The binder covers a mostly helical surface of a DUF6973 domain-containing protein from Lysobacter. Aromatic side chains lie there among acidic and basic ones, bordered by short strands and loops.

Target sequence: MLLDPIGGGSAIQPNQPLNSRPDLGQIERDYQVETDKMIKWEPNYVGWFVKSTKMTKTEGEMLDNLQSKEGLIGVDEFKKIGKEAFSTSEKRFDTESAEDGHQDAFRHAYWNARMTKEYGEKFAKDFATAHEGTSNKSDREAMDLYNNEVGRRIATENPHASNKELADLVQAAVGNGEMIVIDRQGNLAWSDQVPVGDHGKADGQFMEEGKPRPDGETYPS

The starting design, a 66-residue minibinder: DDDDDDAAEYLFYFMMDARGLSRELRQMLLELMDIYFDNGPNSREFRELMREFARRYEEERARRRR

Predicted complex (target, then binder):
């Protein structure tokens, strides 16, 4: 029985070996969704009293279906999950990582974990994938889709976890390098390869002008 | 007319994506969400704060483009 830790093994566990992880280049190529049509969505029966919400056509169809099954209360409970993903991310990560960084990864994964807990993995996958059909920025899209999938996996592997326990698990996954962020060079990177707050941006705001992007474009000035 | 619609159209996305928001706007968004669920989107409190949020959001976006 090997109960004693292997020499440096325990010191390495928080940062898993890179060769045991999926290939980031393959993730960028495989985690893509076609751009969907943007619509102004209104809940049925009350549309002229309530401001419309911009979303993909597929998101709107899914919300129409949710409303038909659960009413406006069900739609509001669904929207509450988004609010709680946002508010929880603000409590657990600072604002500097909110775009393409660690907070962004947490928010996407926790949102998906919560949708999986409340509506099942199929609904969570379909809605979150439809949500990502807003633009075709290949590195950001791949990052978001992958982090969404990690969140769904955490929820399916922990079916009895409370909302707080899911948030704790998702936060631990960010710290353990299980999520993807954008590094200073504009490339996909594991969340333990980039210090919090030292991430880049897919649109090149932290990148040197003229450097290539993974999708063949260059970062702007 | 377009300014009012633009602000309301972004509420759901701010809850989901929350990209590009300043610390002050994030705090206002949290307050907006509380008012939305407590009082509804048609309340005077929600409409007034949503209008102020939209004004500051557009002002901050314009600054970042400069």
């Amino acid at each position: 029985m090997l109960l004693d830790p292997i020499g440096g093994g325990s010191a390495i566990q928080p940062n898993q070996p890179l060769n045991s992880r999926p290939d980031l280049g393959q993730i960028e190529r495989d985690y893509q969704v076609e751009t969907d049509k943007m619509i102004k969505w209104e809940p049925n029966y009350v549309g002229w009293f309530v401001k419309s919400t911009k979303m993909t056509k597929t998101e709107g169809e899914m919300l129409d279906n949710l409303q038909s099954k659960e009413g406006l209360i069900g739609v509001d409970e669904f929207k509450k999950i988004g609010k709680e993903a946002f508010s929880t991310s603000e409590k657990r990560f600072d604002t500097e990582s909110a775009e393409d960084g660690h907070q962004d990864a947490f928010r996407h994964a926790y949102w998906n974990a919560r949708m999986t807990k409340e509506y099942g993995e199929k609904f969570a996958k379909d809605f979150a994938t439809a949500h990502e059909g807003t633009s075709n920025k290949s590195d950001r899209e791949a990052m978001d889709l992958y982090n969404n999938e990690v969140g769904r996996r955490i929820a399916t592997e922990n079916p009895h976890a409370s909302n707080k326990e899911l948030a704790d698990l998702v936060q631990a996954a960010v710290g353990n390098g299980e999520m993807i962020v954008i590094d200073r060079q504009g490339n996909l990177a594991w969340s333990d390869q980039v210090p919090v707050g030292d991430h880049g941006k897919a649109d090149g705001q932290f990148m040197e002008e003229g450097k290539p992007r993974p999708d063949g474009e260059t970062y702007p000035s | 007319d377009d300014d009012d619609d633009d602000a309301a159209e972004y509420l759901f996305y701010f809850m989901m994506d929350a990209r590009g928001l300043s610390r002050e706007l994030r705090q206002m968004l949290l307050e907006l969400m509380d008012i939305y669920f407590d009082n509804g989107p048609n309340s005077r409190e929600f409409r007034e704060l949503m209008r102020e949020f939209a004004r500051r959001y557009e002002e901050e976006r314009a600054r970042r483009r400069r």

All structures and effects on binding described here are computed, and none is measured. Each substitution is made in the binder and compared with the template, the best design up to that point.

## Step 1: Asp5Glu

Asp5 lies in the binder's N-terminal loop, with unknown contacts because the starting design has no reliable pose. Asp5Glu leaves predicted affinity essentially unchanged, and the template stays. Glutamate keeps the charge and finds no consistent partner on the target.

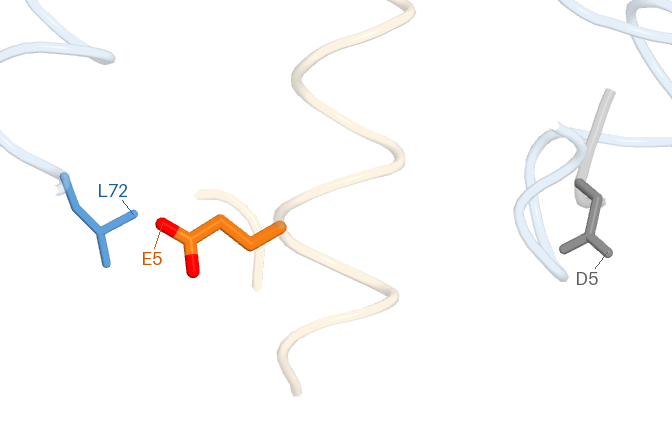
Asp5Glu near target Leu72, with the old binder overlaid on the new pose, the old side chain gray, the new one orange and target residues blue. Here and below, any dashes link polar atoms that lie close in one sampled model; the description keeps to bonds found in a majority of the models.

## Step 2: Phe12Gln

Phe12Gln makes an aromatic position in the binder's first helix polar; the ring's contacts are undefined. Predicted binding is weaker, and phenylalanine is kept. The pose remains uncertain, so lost hydrophobic packing is only a possible cause.

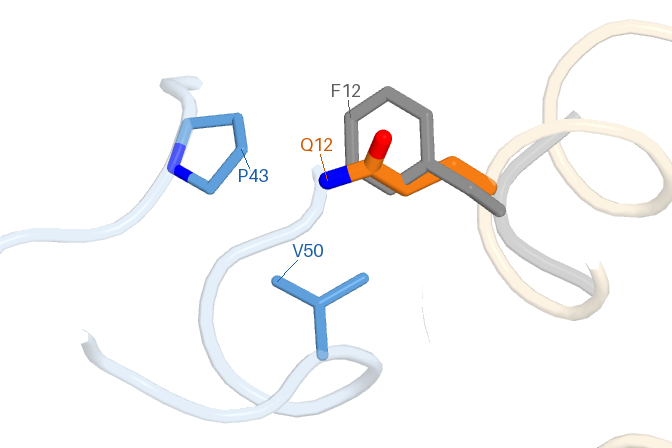
Phe12Gln near target Pro43 and Val50, with the old binder overlaid on the new pose.

## Step 3: Arg26Thr

Arg26Thr removes a long, positive side chain with no established partners from the second helix. Predicted affinity is lower, and the substitution is dropped. No dependable pose emerges, though threonine's short reach and poor helix propensity could both matter.

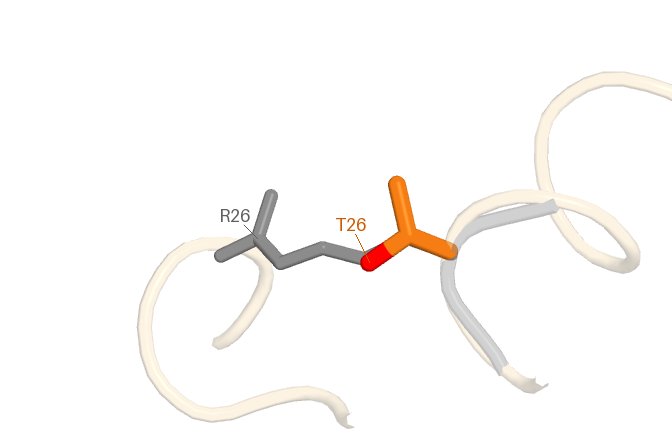
Arg26Thr, with the old binder overlaid on the new pose and no target residue near enough to draw.

## Step 4: Arg19Lys

Arg19, in the loop after the first helix, has no assignable contacts. Arg19Lys gives weaker predicted binding and is discarded. The placement is still unresolved, but since the charge is preserved, arginine's broader hydrogen-bonding group may be what counts.

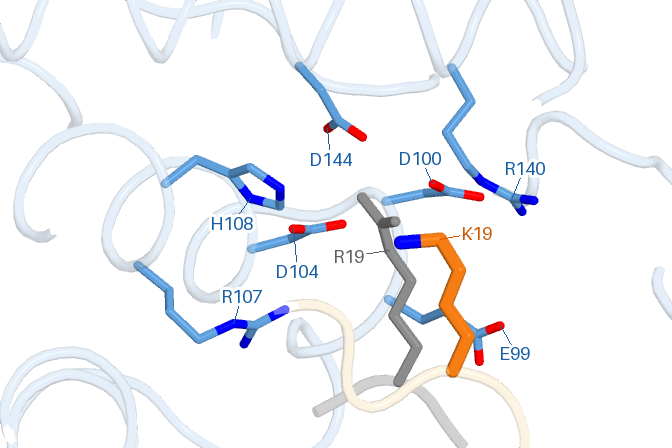
Arg19Lys with target Asp100, Asp104, Arg140 and Asp144.

## Step 5: Met15Lys

Met15Lys puts a charge into the first helix, where methionine's partners are unknown. The variant has lower predicted affinity, so Met15 stays. Burying lysine would be costly, but the model is too uncertain to show whether that happens.

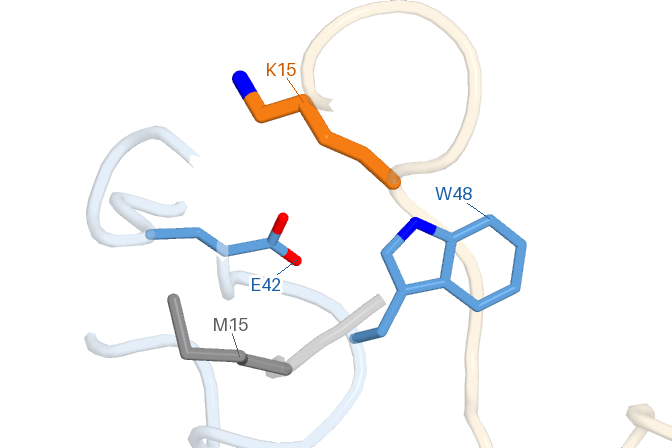
Met15Lys near target Glu42 and Trp48, with the old binder overlaid on the new pose.

## Step 6: Tyr36Phe

Tyr36Phe removes a hydroxyl from a second-helix residue whose contacts are undetermined. Predicted binding is weaker, and tyrosine is retained. A lost hydrogen bond is plausible, although this variant also lacks a trustworthy pose.

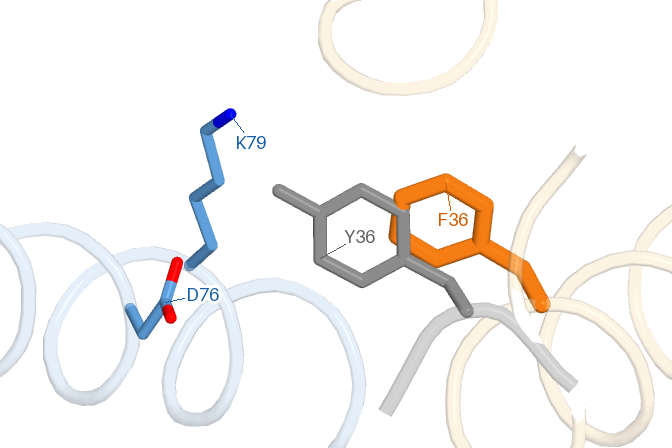
Tyr36Phe with target Asp76 and Lys79.

## Step 7: Met33Gln

Met33, also in the second helix, has no defined partners. With Met33Gln, a polar replacement of similar size, predicted affinity is lower and the template stands. The pose stays ambiguous, leaving the cause open.

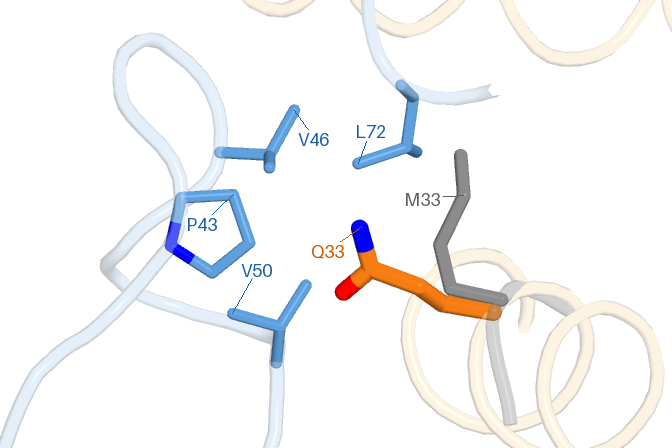
Met33Gln near target Pro43, Val46, Val50 and Leu72, with the old binder overlaid on the new pose.

## Step 8: Ala18Gly

Ala18Gly removes a methyl group just after the first helix, at a position with no known contacts. Predicted binding is far stronger, and this variant becomes the template. The binder now has a defined pose, in which Gly18 only grazes target Phe86, Ala98 and Arg107. Such light contact cannot explain the gain. Glycine may permit a backbone turn that alanine disfavors, or make room for a closer approach.

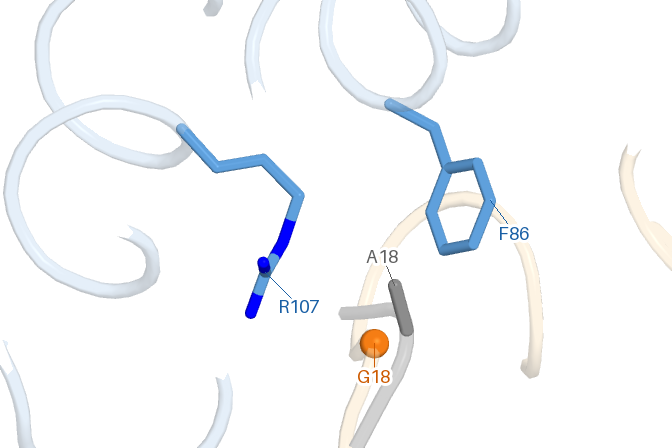
Ala18Gly with target Phe86 and Arg107.

## Step 9: Met16Ile

Met16Ile alters a first-helix residue that rests against target Trp111 and His131. Predicted affinity is higher, and the substitution is carried forward. Ile16 keeps those partners, adds Gly82 and hydrogen-bonds to Arg107 through its backbone.

The pose shifts: binder Phe12 trades target Lys79 for Phe127, and binder Arg19 moves away from the like-charged Arg107, although binder Asp17 approaches the acidic Glu132 and Asp144. A branched, less flexible hydrophobic side chain probably suits this aromatic site better than methionine.

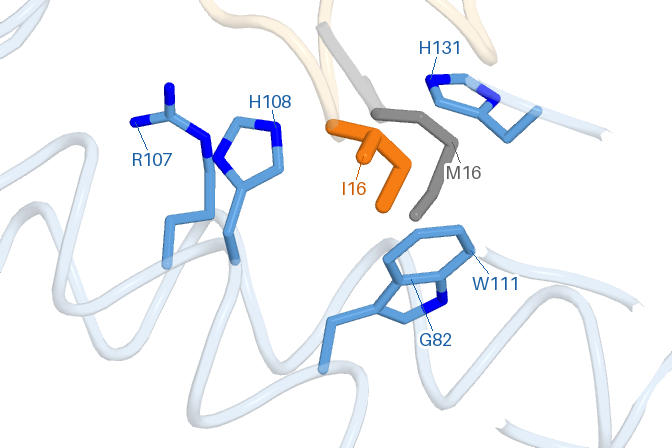
Met16Ile with target Gly82, Arg107, Trp111 and His131.

## Step 10: Leu21Thr

Leu21, in the loop between the first two helices, only brushes target Glu99. Leu21Thr makes predicted binding far weaker and is rejected. Threonine has no lasting target contact, and the binder shifts, with its Tyr10 losing a hydrogen bond to target Lys54 while its Met33 meets Phe86. The lost touch on Glu99 seems too small a cause; leucine may instead support the binder's own fold.

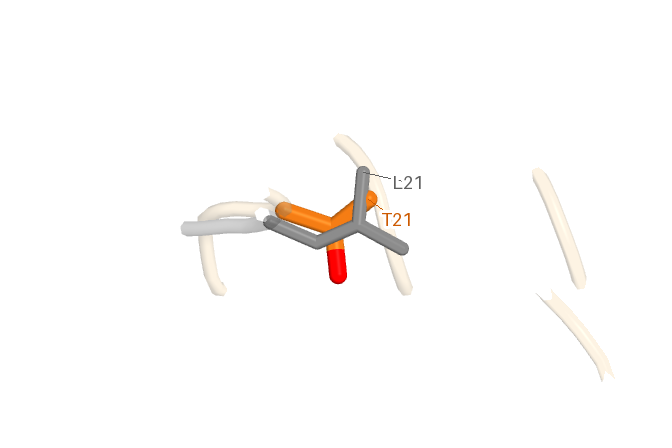
Leu21Thr, with no target residue near enough to draw.

## Step 11: Leu29Tyr

Leu29Tyr enlarges a second-helix side chain that lies against target Phe86. Predicted affinity is about the same, so leucine stays. Tyrosine also contacts Phe86, while binder Pro41 gains target Val50 and binder Phe12 loses Phe78. Either side chain appears able to cover the Phe86 ring.

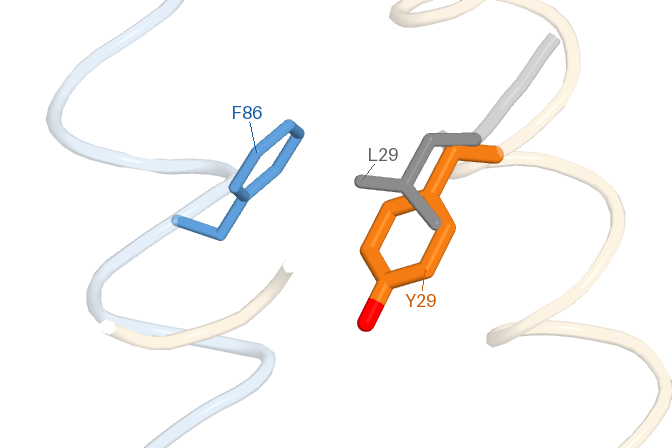
Leu29Tyr with target Phe86.

## Step 12: Phe37Tyr

Phe37, in the second helix, leans on target Lys79, Lys80 and Lys83. Phe37Tyr makes no appreciable difference to predicted binding and is not adopted. Tyrosine hydrogen-bonds to the backbone of Asp76 and Lys80 but packs against Lys80 alone, and binder Phe12 loses Phe78. The polar gains may simply offset the lost packing.

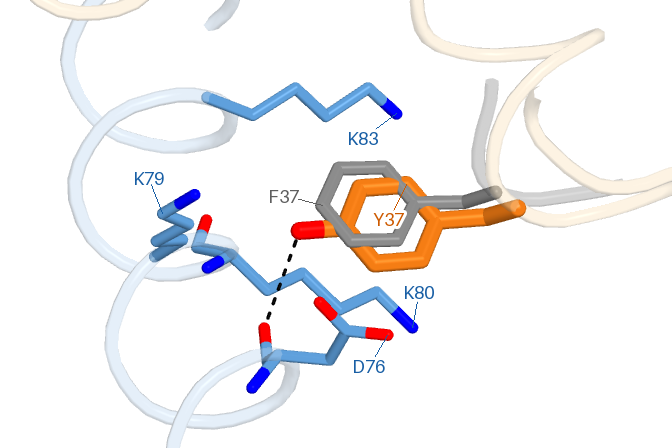
Phe37Tyr with target Asp76, Lys79, Lys80 and Lys83.

## Step 13: Asn42Ala

Asn42Ala shortens a loop residue that sits against target Phe49. Predicted affinity holds level, and the template is unchanged. Alanine hardly reaches Phe49, suggesting that this peripheral contact contributes little.

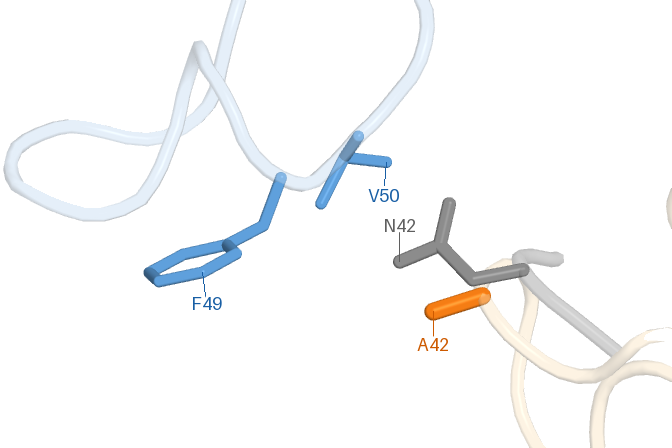
Asn42Ala with target Phe49 and Val50.

## Step 14: Arg61Phe

Arg61Phe places an aromatic ring in the third helix, where arginine makes no persistent target contact. Predicted binding is much as before, and arginine remains. Phenylalanine skims target Tyr219, probably too lightly to matter.

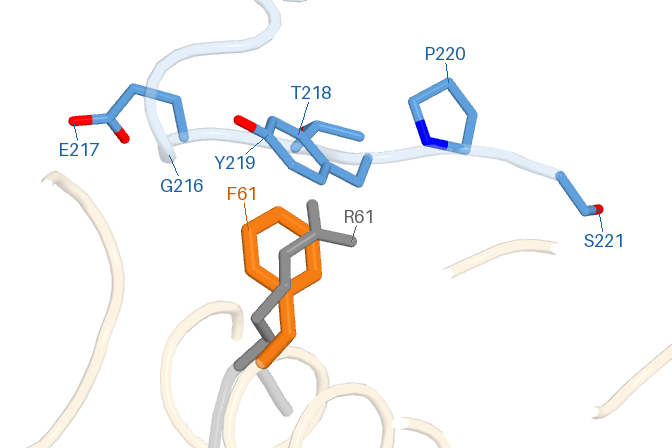
Arg61Phe beside target residues Gly216 to Ser221, including Tyr219.

## Step 15: Ile16Leu

Ile16Leu moves the branch point of a residue that contacts target Gly82, Trp111 and His131 and has a backbone hydrogen bond to Arg107. Predicted affinity is comparable, so isoleucine is kept. Leucine retains only Trp111 and His131. As the pose shifts, binder Asp4, Asp6 and Ala7 gain contacts at target Tyr45 or Trp41, while binder Glu9 loses Lys40 and Lys54. These changes may cancel, and either branched side chain seems to serve at the aromatic site.

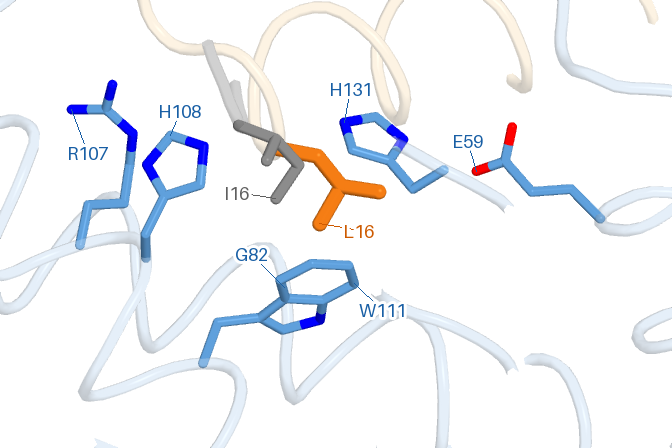
Ile16Leu with target Gly82, Arg107, Trp111 and His131.

## Step 16: Tyr13Arg

Tyr13Arg replaces a first-helix ring that packs against target Met38, Met55, His131 and Thr134 and hydrogen-bonds to Glu59. Predicted binding is stronger, and the variant becomes the template. Arginine forms a salt bridge with Glu59, lies against His131 and hydrogen-bonds to both its side chain and backbone. Binder Asp17 is also no longer close to target Asp144. Charge pairing and hydrogen bonding apparently outweigh tyrosine's wider packing.

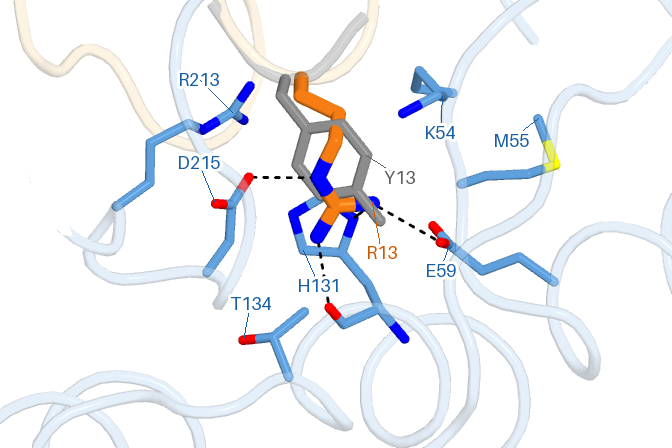
Tyr13Arg with target Met55, Glu59, His131 and Thr134.

## What the predictions favor

The best design carries Tyr13Arg/Met16Ile/Ala18Gly, with a confidently modelled interface and far higher predicted affinity than the start.

Final sequence: DDDDDDAAEYLFRFMIDGRGLSRELRQMLLELMDIYFDNGPNSREFRELMREFARRYEEERARRRR

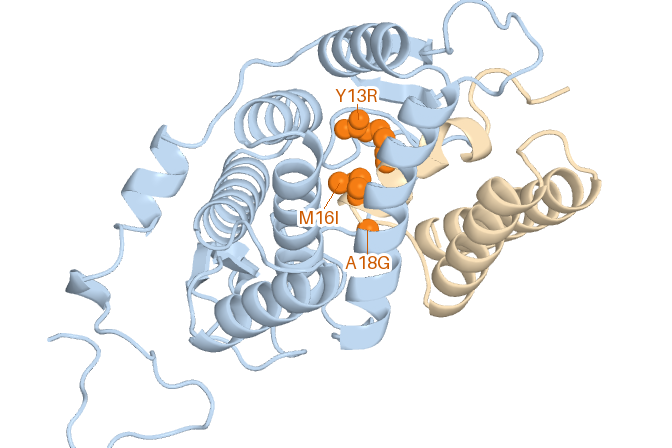
The final complex, with the target pale blue, the binder pale orange and side chains that differ from the start as orange spheres.

The predictions favor hydrophobic side chains over the target's aromatic patch. Binder Phe12 meets Phe78 and Phe127, isoleucine or leucine at position 16 meets Trp111 and His131, and Met15, Leu29 and Leu30 cover Phe86. Binder Met33 and Phe37 extend this packing to target Lys83.

Around the patch, they favor matched charges. Binder Arg13 pairs with target Glu59, Arg19 with Asp100, Asp104 and Asp144, and Arg26 with Glu90. Binder Glu9 pairs with Lys40, and Tyr36 hydrogen-bonds to Asp76. The backbone of binder residues 15 to 17 hydrogen-bonds to target Arg107, and the adjoining loop does best with Gly18 and Leu21 despite their minimal target contact.

The clearest things to avoid are alanine at binder position 18 and threonine at 21. Polar replacements at 12, 15 and 33, along with Arg19Lys, Arg26Thr and Tyr36Phe, also weaken predicted binding. They were tested without a reliable pose, but the final contacts are consistent with keeping the original residues.